# An antibody Fv against the antirestriction protein ArdA

A tyrosine in a loop, close to helices rich in glutamate and aspartate, marked the binding site on the antirestriction protein ArdA from Weeksellaceae. All structures and binding outcomes described here were computed, and none was measured.

Target sequence: MLYIDCFGISDLNEVIDRINECYVGEYSDDETFVQSLLEETGDIPQNMPSYICIDWESTARNVMYDYSTSNNHYFRSF

Starting Fv: VH: QVQLQESGPGLVKPSETLSLTCTVSGGFINSIYLYWTWIRQSPGKGLEWIGHIYHDGETYYNPSLKSRLTISIDTSKTQFSLKLSSVTAADTAIYYCVRVVKGSSRDIWGQGTMVTVSS VL: DIQMTQSPSSLSASVGDRVTITCQASQDIGGFLNWYQQKPGKAPKLLIYDASRLQTGVPSRFSGSGSGTDFTFTISSLQPEDIATYFCQHVGYSSWAFGGGTKVEIK

Here is the predicted structure of the unmutated complex.
Amino acid sequence: MLYIDCFGISDLNEVIDRINECYVGEYSDDETFVQSLLEETGDIPQNMPSYICIDWESTARNVMYDYSTSNNHYFRSF
Amino acid sequence: QVQLQESGPGLVKPSETLSLTCTVSGGFINSIYLYWTWIRQSPGKGLEWIGHIYHDGETYYNPSLKSRLTISIDTSKTQFSLKLSSVTAADTAIYYCVRVVKGSSRDIWGQGTMVTVSS
Amino acid sequence: DIQMTQSPSSLSASVGDRVTITCQASQDIGGFLNWYQQKPGKAPKLLIYDASRLQTGVPSRFSGSGSGTDFTFTISSLQPEDIATYFCQHVGYSSWAFGGGTKVEIK
């Protein structure tokens, strides 16, 4: 988006490519995003006993160090 | 936890089709956060990106290989595959499959499989 | 297409030496550049991502810097276990590109 003003039409594909690499999706909040991410990447053990409860508020805060959000849209920080 | 293993014939005759399968264990194959990549390395050379496939089936191929290349996902077998047609000796390489987390540094590589193209 | 030019192609240094490897992209790639280590018979292992971020479990003697087109990878004090080939890599949504590699040996 912001890069389009600095590039010609041939550079538009590169700007779109960078946006596509960074854009993750739309989520209602950080915890929802982070839980979905960690479950699908396999970062949460599949055999975790049910009596172990993940503190999703703290977990999301730590994971969001690598991400940013605007209007419920999530991006890789760069 | 998540592991990738390449499989397929180690010897392929010139002009035939090289076919490799990557089996994914301990994880999901059809995730919006992931994409699946093939890389090769010729003996004594650096790494060459072959192509990759996203969860929705969208593929991107190295232009030098695109006319001969198909990458696909089989979710029922938790596998993705590579087909490269009309091979020559230049296609002799170690082939790797790689799982990549989109927007992240967390990639997982298979151990690699040597494919030799020889008559 | 983005091309990565990596130098040197090989180097030899003593234990404890500072080692520097460079990569130059054919066009501005921001910070979307990774560094890998590859030992004989093994798949490449990620050391540095996004130009300068250290991967979990990687010793702090490894570092990276740069943005745009010029990138540097440094081993602050070479150790015997660092004998390997090192590669830079650009990661894009629609394509990847690798540097040609740098073979690092002990004198």

Residues are numbered sequentially along each chain, without an antibody scheme, and the binder's are marked heavy or light. In the starting model, the target's Tyr27 met CDR-H1, its Thr41 and Asp43 met CDR-H3, and its helix bearing Glu14, Asp17 and Arg18 faced the light chain.

1. The predicted affinity of the heavy Y33H + light D50L variant came out ahead of the starting sequence. In CDR-H1, histidine kept the tyrosine's hydrogen bonds to target Tyr27 and Ser36, added one to the Leu37 backbone and reached Phe33. In CDR-L2, leucine gave up a salt bridge to target Arg76. The smaller polar ring may have fitted better, but the mutations were not separated. Both entered the parent sequence, the best design so far.

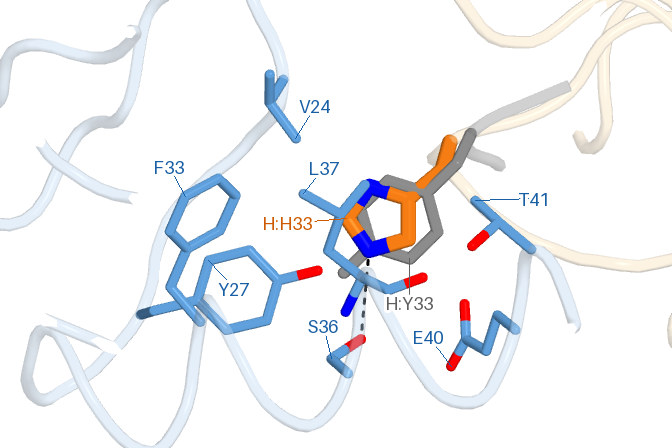
Heavy Y33H, with the old side chain in gray, the new in orange, and target residues including Tyr27, Ser36 and Leu37 in blue. Throughout, dashed lines are the polar contacts of just the one model drawn; some don't hold up in repeat predictions, and the text doesn't count them.

2. The heavy I32R + light H90R mutations boosted predicted affinity. Both original residues had only grazed the target. Heavy Arg32 lay against target Val24 and Tyr27, while light Arg90, in CDR-L3, formed salt bridges with target Glu14 and Asp17. Arginine's long, positive side chain suits acids spaced a helical turn apart. Both mutations were carried forward.

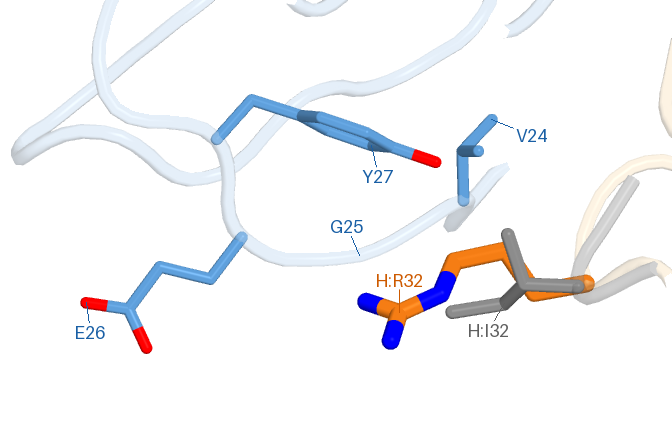
Heavy I32R beside target Val24, Gly25, Glu26 and Tyr27.

3. Following heavy S104E, the Fv was expected to bind more tightly. Serine at this CDR-H3 position had made no lasting contact, whereas glutamate hydrogen-bonded to Tyr67 on a target strand. Its extra reach probably explained the gain, despite the added negative charge near an acidic protein. The mutation joined the parent sequence.

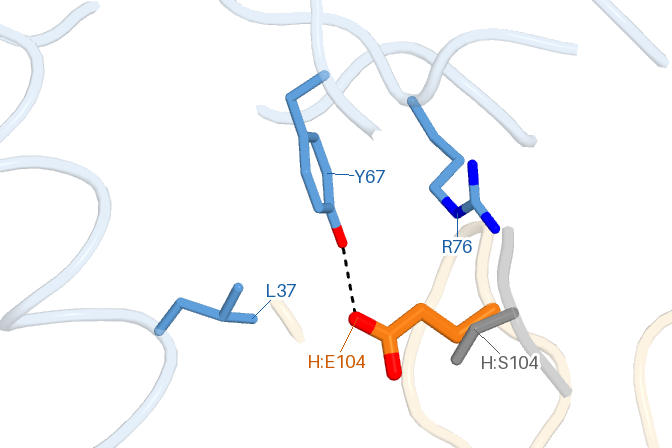
Heavy S104E with target Leu37, Tyr67 and Arg76.

4. The design carrying heavy Y35K + light W96I roughly matched the parent sequence in predicted binding. In CDR-H1, lysine turned a glancing contact with target Glu21 into a salt bridge, while light position 96 remained disengaged. Nearby losses may have offset the bridge: heavy Arg32 lost the hydrogen bond it now made in the parent to the target Glu26 backbone, and heavy His33 packed less extensively. Neither mutation was kept.

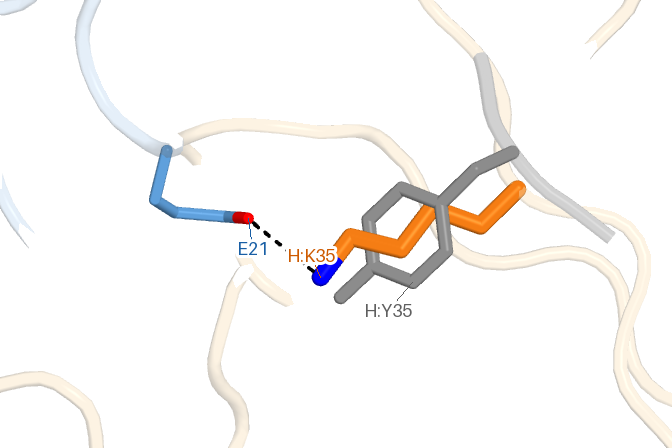
Heavy Y35K beside target Glu21.

5. The computed affinity of the light Y93V variant fell behind that of the parent sequence. This CDR-L3 tyrosine had rested on target Asp17, Asn20 and Glu21. Valine lost the packing against Asp17 and a backbone hydrogen bond to Glu21, suggesting that a short, branched side chain could not cover this stretch of helix. Tyrosine stayed.

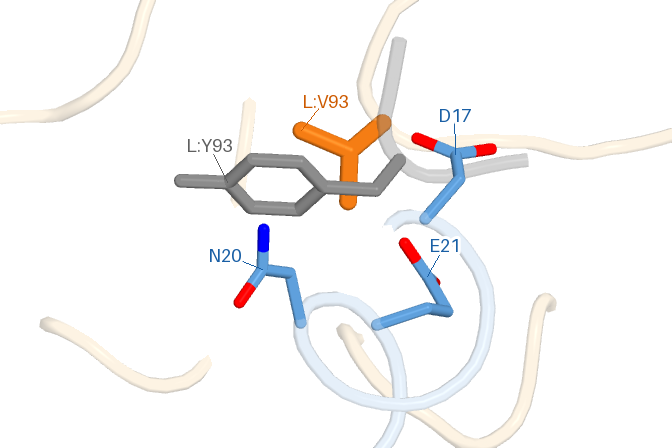
Light Y93V with target Asp17, Asn20 and Glu21.

6. The light G30S + R90H mutations compromised predicted affinity and were dropped. In CDR-L1, serine only brushed target Arg18, as glycine had. Histidine forfeited the salt bridges to target Glu14 and Asp17, and the light Tyr93 backbone also let go of Asp17. Lost charge pairing was the likelier cause, since histidine is shorter than arginine and mostly neutral.

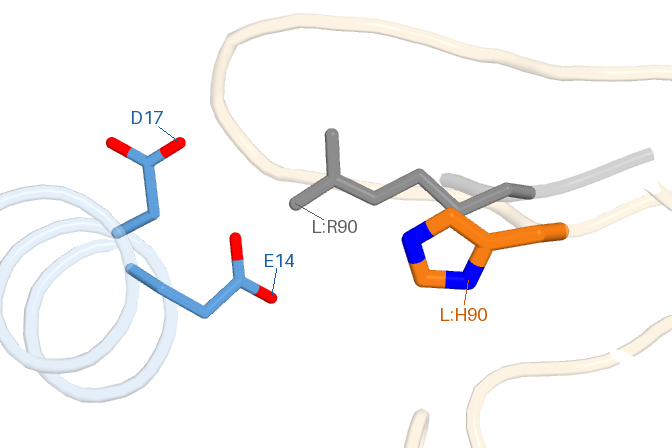
Light R90H beside target Glu14 and Asp17.

7. After light R53K, the Fv was predicted to bind about as tightly as the parent sequence. In CDR-L2, lysine lost the arginine's salt bridge to target Asp66 and remained near the like charge of target Arg76. That bridge apparently contributed little, and the parent sequence stood.

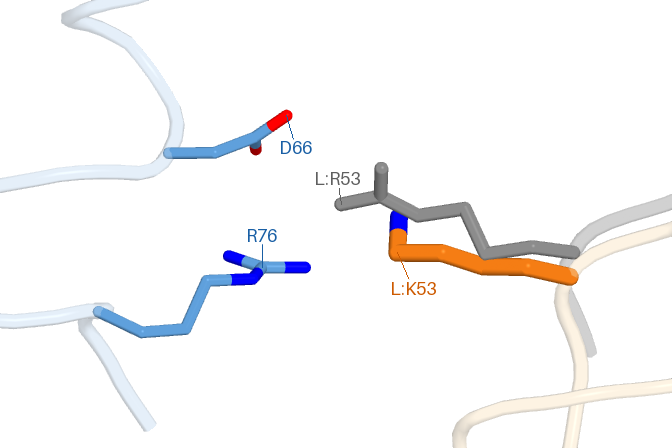
Light R53K with target Asp66 and Arg76.

8. The design bearing heavy Y54L + R106Y fell far short of the parent sequence in modelled binding. Heavy Tyr54, in CDR-H2, had only skimmed target Glu21, but heavy Arg106, in CDR-H3, had formed a salt bridge with target Asp43. Neither replacement held a contact, and light Asp28 also lost its bonds to target Arg18. The missing ion pairs plausibly mattered most, although neither mutation was tested alone. Both were discarded.

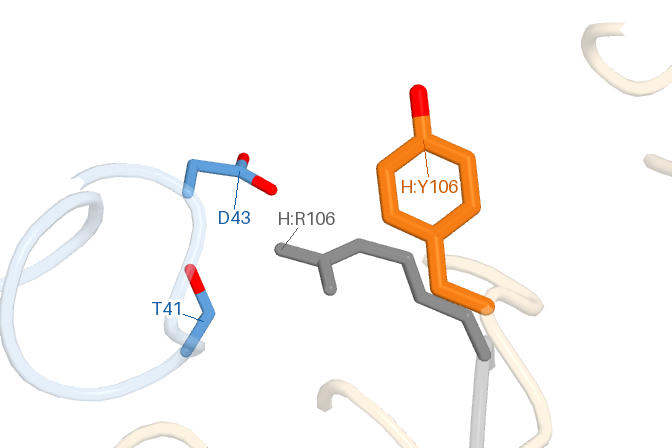
Heavy R106Y with target Thr41 and Asp43.

9. The predicted affinity of the light R90K + Y93Q variant came out far behind, and the parent sequence was retained. Lysine preserved the salt bridges to target Glu14 and Asp17. Glutamine kept the backbone hydrogen bonds but lost the ring's packing against target Asp17 and Glu21. That loss echoed design 5, though the contacts did not fully explain so large a drop.

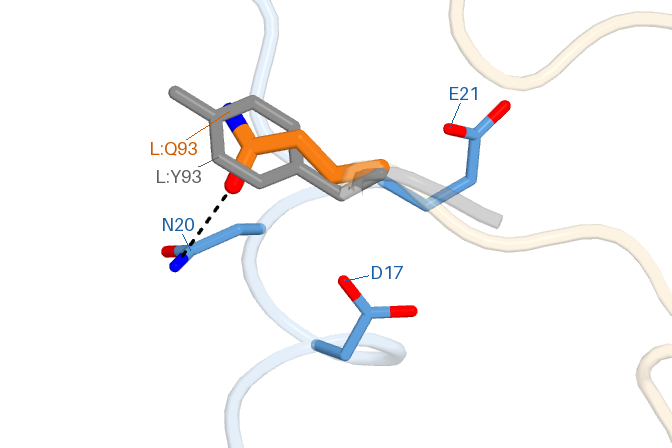
Light Y93Q beside target Asp17, Asn20 and Glu21.

10. The heavy Y35K + light G30S mutations left computed affinity about unchanged and were not adopted. Lysine again paired with target Glu21, with the same losses at heavy Arg32 and His33, while serine settled against target Arg18. The apparent tolerance of serine here pointed to light R90H as the costly mutation in design 6.

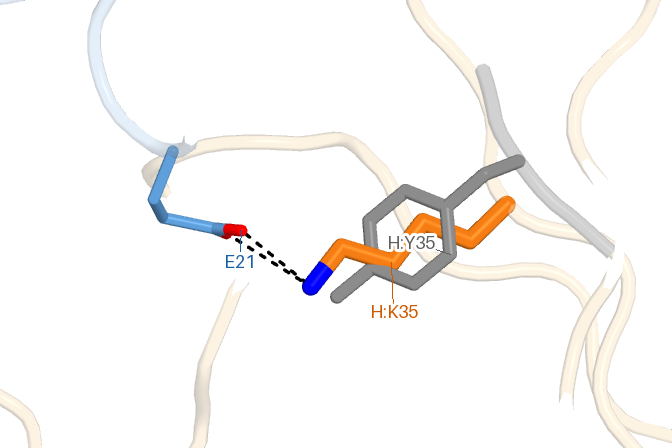
Heavy Y35K and target Glu21.

11. Following heavy R32I, the Fv was expected to bind less tightly. The restored isoleucine leaned on target Val24, but its side chain could not hydrogen-bond to the Glu26 backbone. This reversion isolated a benefit of arginine, probably its ability to reach that loop with a hydrogen-bond donor. Arginine was kept.

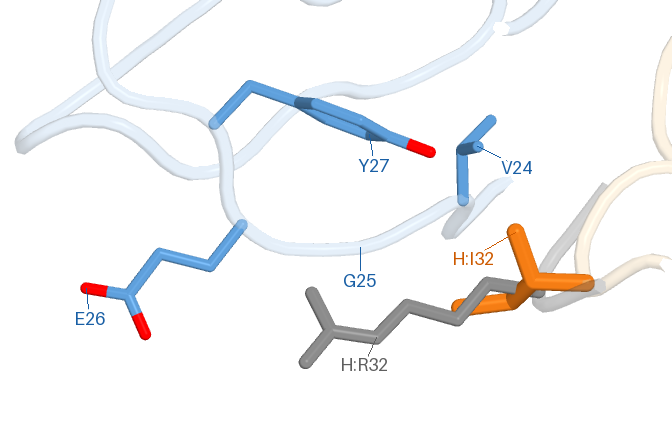
Heavy R32I with target Val24, Gly25, Glu26 and Tyr27.

12. The design carrying heavy G103Y + light Y93F underperformed the parent sequence in predicted binding and was set aside. The new CDR-H3 tyrosine packed against target Val24, Tyr67 and Arg76, but the glycine's backbone hydrogen bonds to Glu21 disappeared. Light Phe93 retained only the contact with target Asn20. Added bulk apparently did not repay the lost polar contacts, though either mutation could have been responsible.

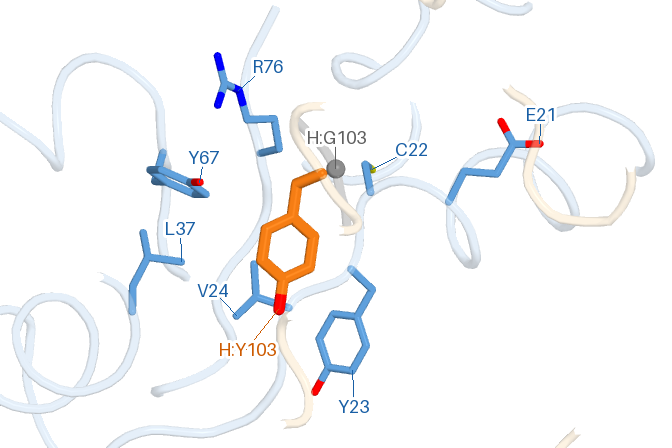
Heavy G103Y among target residues including Glu21, Val24, Tyr67 and Arg76.

13. The modelled affinity of the heavy F28S + light R90H variant trailed the parent sequence by a wide margin. In CDR-H1, serine lost the phenyl ring's packing against target Glu39 and Glu40. Histidine offered a hydrogen bond to target Glu14 in place of the arginine's salt bridges. The drop exceeded that of design 6, suggesting that heavy Phe28 also contributed. Neither mutation was retained.

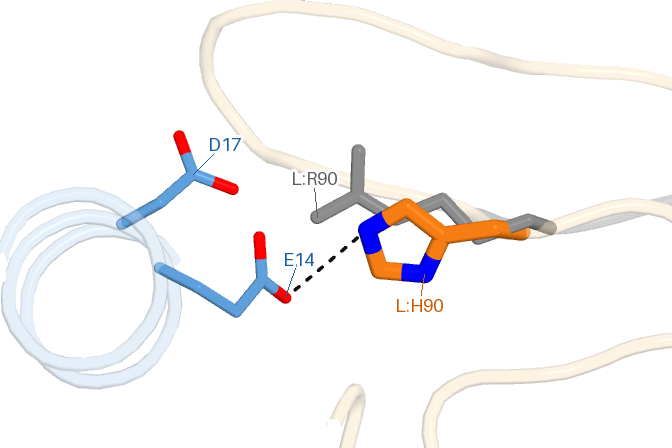
Light R90H with target Glu14 and Asp17.

14. The heavy H33F + light S94R mutations weakened predicted affinity and were rejected. Phenylalanine packed against the same residues as histidine but lost the hydrogen bonds to target Tyr27, Ser36 and Leu37. In CDR-L3, arginine exchanged the serine's hydrogen bonds to target Asp17 for a salt bridge. Lost hydrogen bonding at either site could have explained the result.

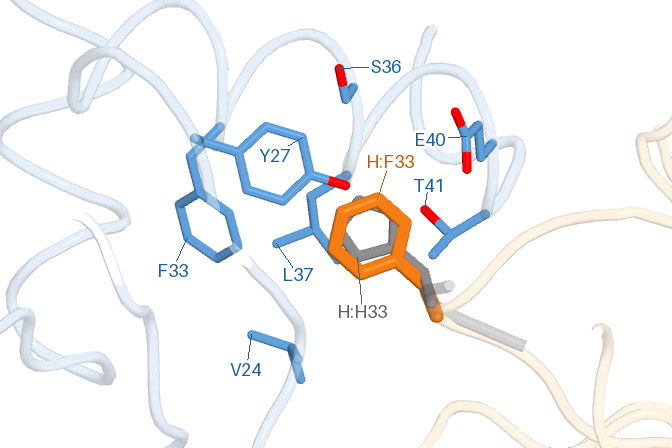
Heavy H33F among target residues including Tyr27, Phe33, Ser36 and Leu37.

15. After heavy L34T + R99V, the Fv was predicted to bind far less tightly, and the parent sequence stood. Heavy Leu34 had made only marginal contact with target Glu40 and Thr41, whereas heavy Arg99 had packed against Thr41 and hydrogen-bonded to its backbone. The variant could not be placed reliably on the target, so the cause remained uncertain.

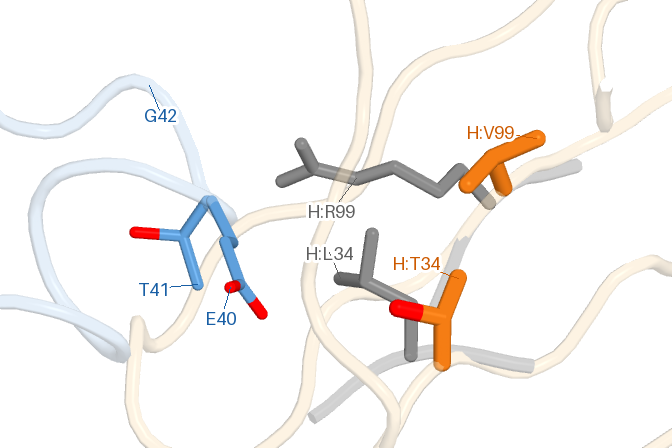
Heavy L34T + R99V, laid onto the parent's pose, with target Glu40, Thr41 and Gly42.

The best sequence overall was design 3, combining heavy I32R + Y33H + S104E with light D50L + H90R. Its interface was modelled with confidence, and its predicted binding far surpassed that of the starting Fv.

Final Fv: VH: QVQLQESGPGLVKPSETLSLTCTVSGGFINSRHLYWTWIRQSPGKGLEWIGHIYHDGETYYNPSLKSRLTISIDTSKTQFSLKLSSVTAADTAIYYCVRVVKGESRDIWGQGTMVTVSS VL: DIQMTQSPSSLSASVGDRVTITCQASQDIGGFLNWYQQKPGKAPKLLIYLASRLQTGVPSRFSGSGSGTDFTFTISSLQPEDIATYFCQRVGYSSWAFGGGTKVEIK

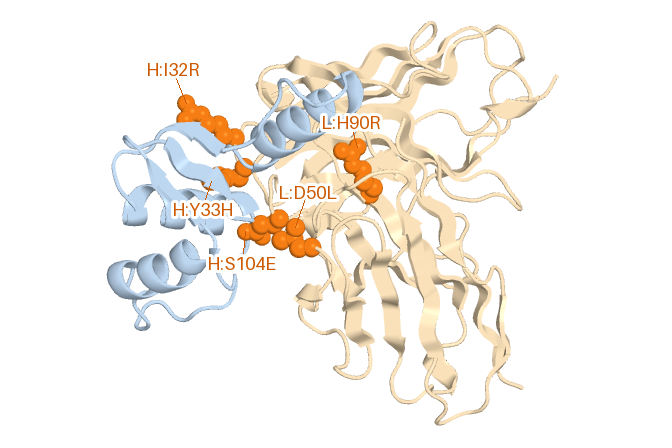
The final complex, with the target in pale blue, the binder in pale orange and the side chains that differ from the start as orange spheres.

The predictions favored a binder that met ArdA's acids with well-placed arginines: light Arg90 against target Glu14 and Asp17, and probably heavy Arg106 against target Asp43. Around target Tyr27 they favored a long hydrogen-bond donor at heavy 32 and a compact polar ring at heavy 33, while target Tyr67 suited glutamate at heavy 104. Aromatic packing came from light Tyr93 and probably heavy Phe28. Heavy Arg99, heavy Gly103 and light Ser94 also appeared worth keeping for their hydrogen bonds, on the evidence of paired mutations only.

The predictions disfavored shrinking those packing aromatics, removing those arginines, or trading hydrogen bonds for bulk. A salt bridge alone was an unreliable guide, since designs that gained one to target Glu21 or lost one to target Asp66 had much the same predicted affinity as the parent sequence.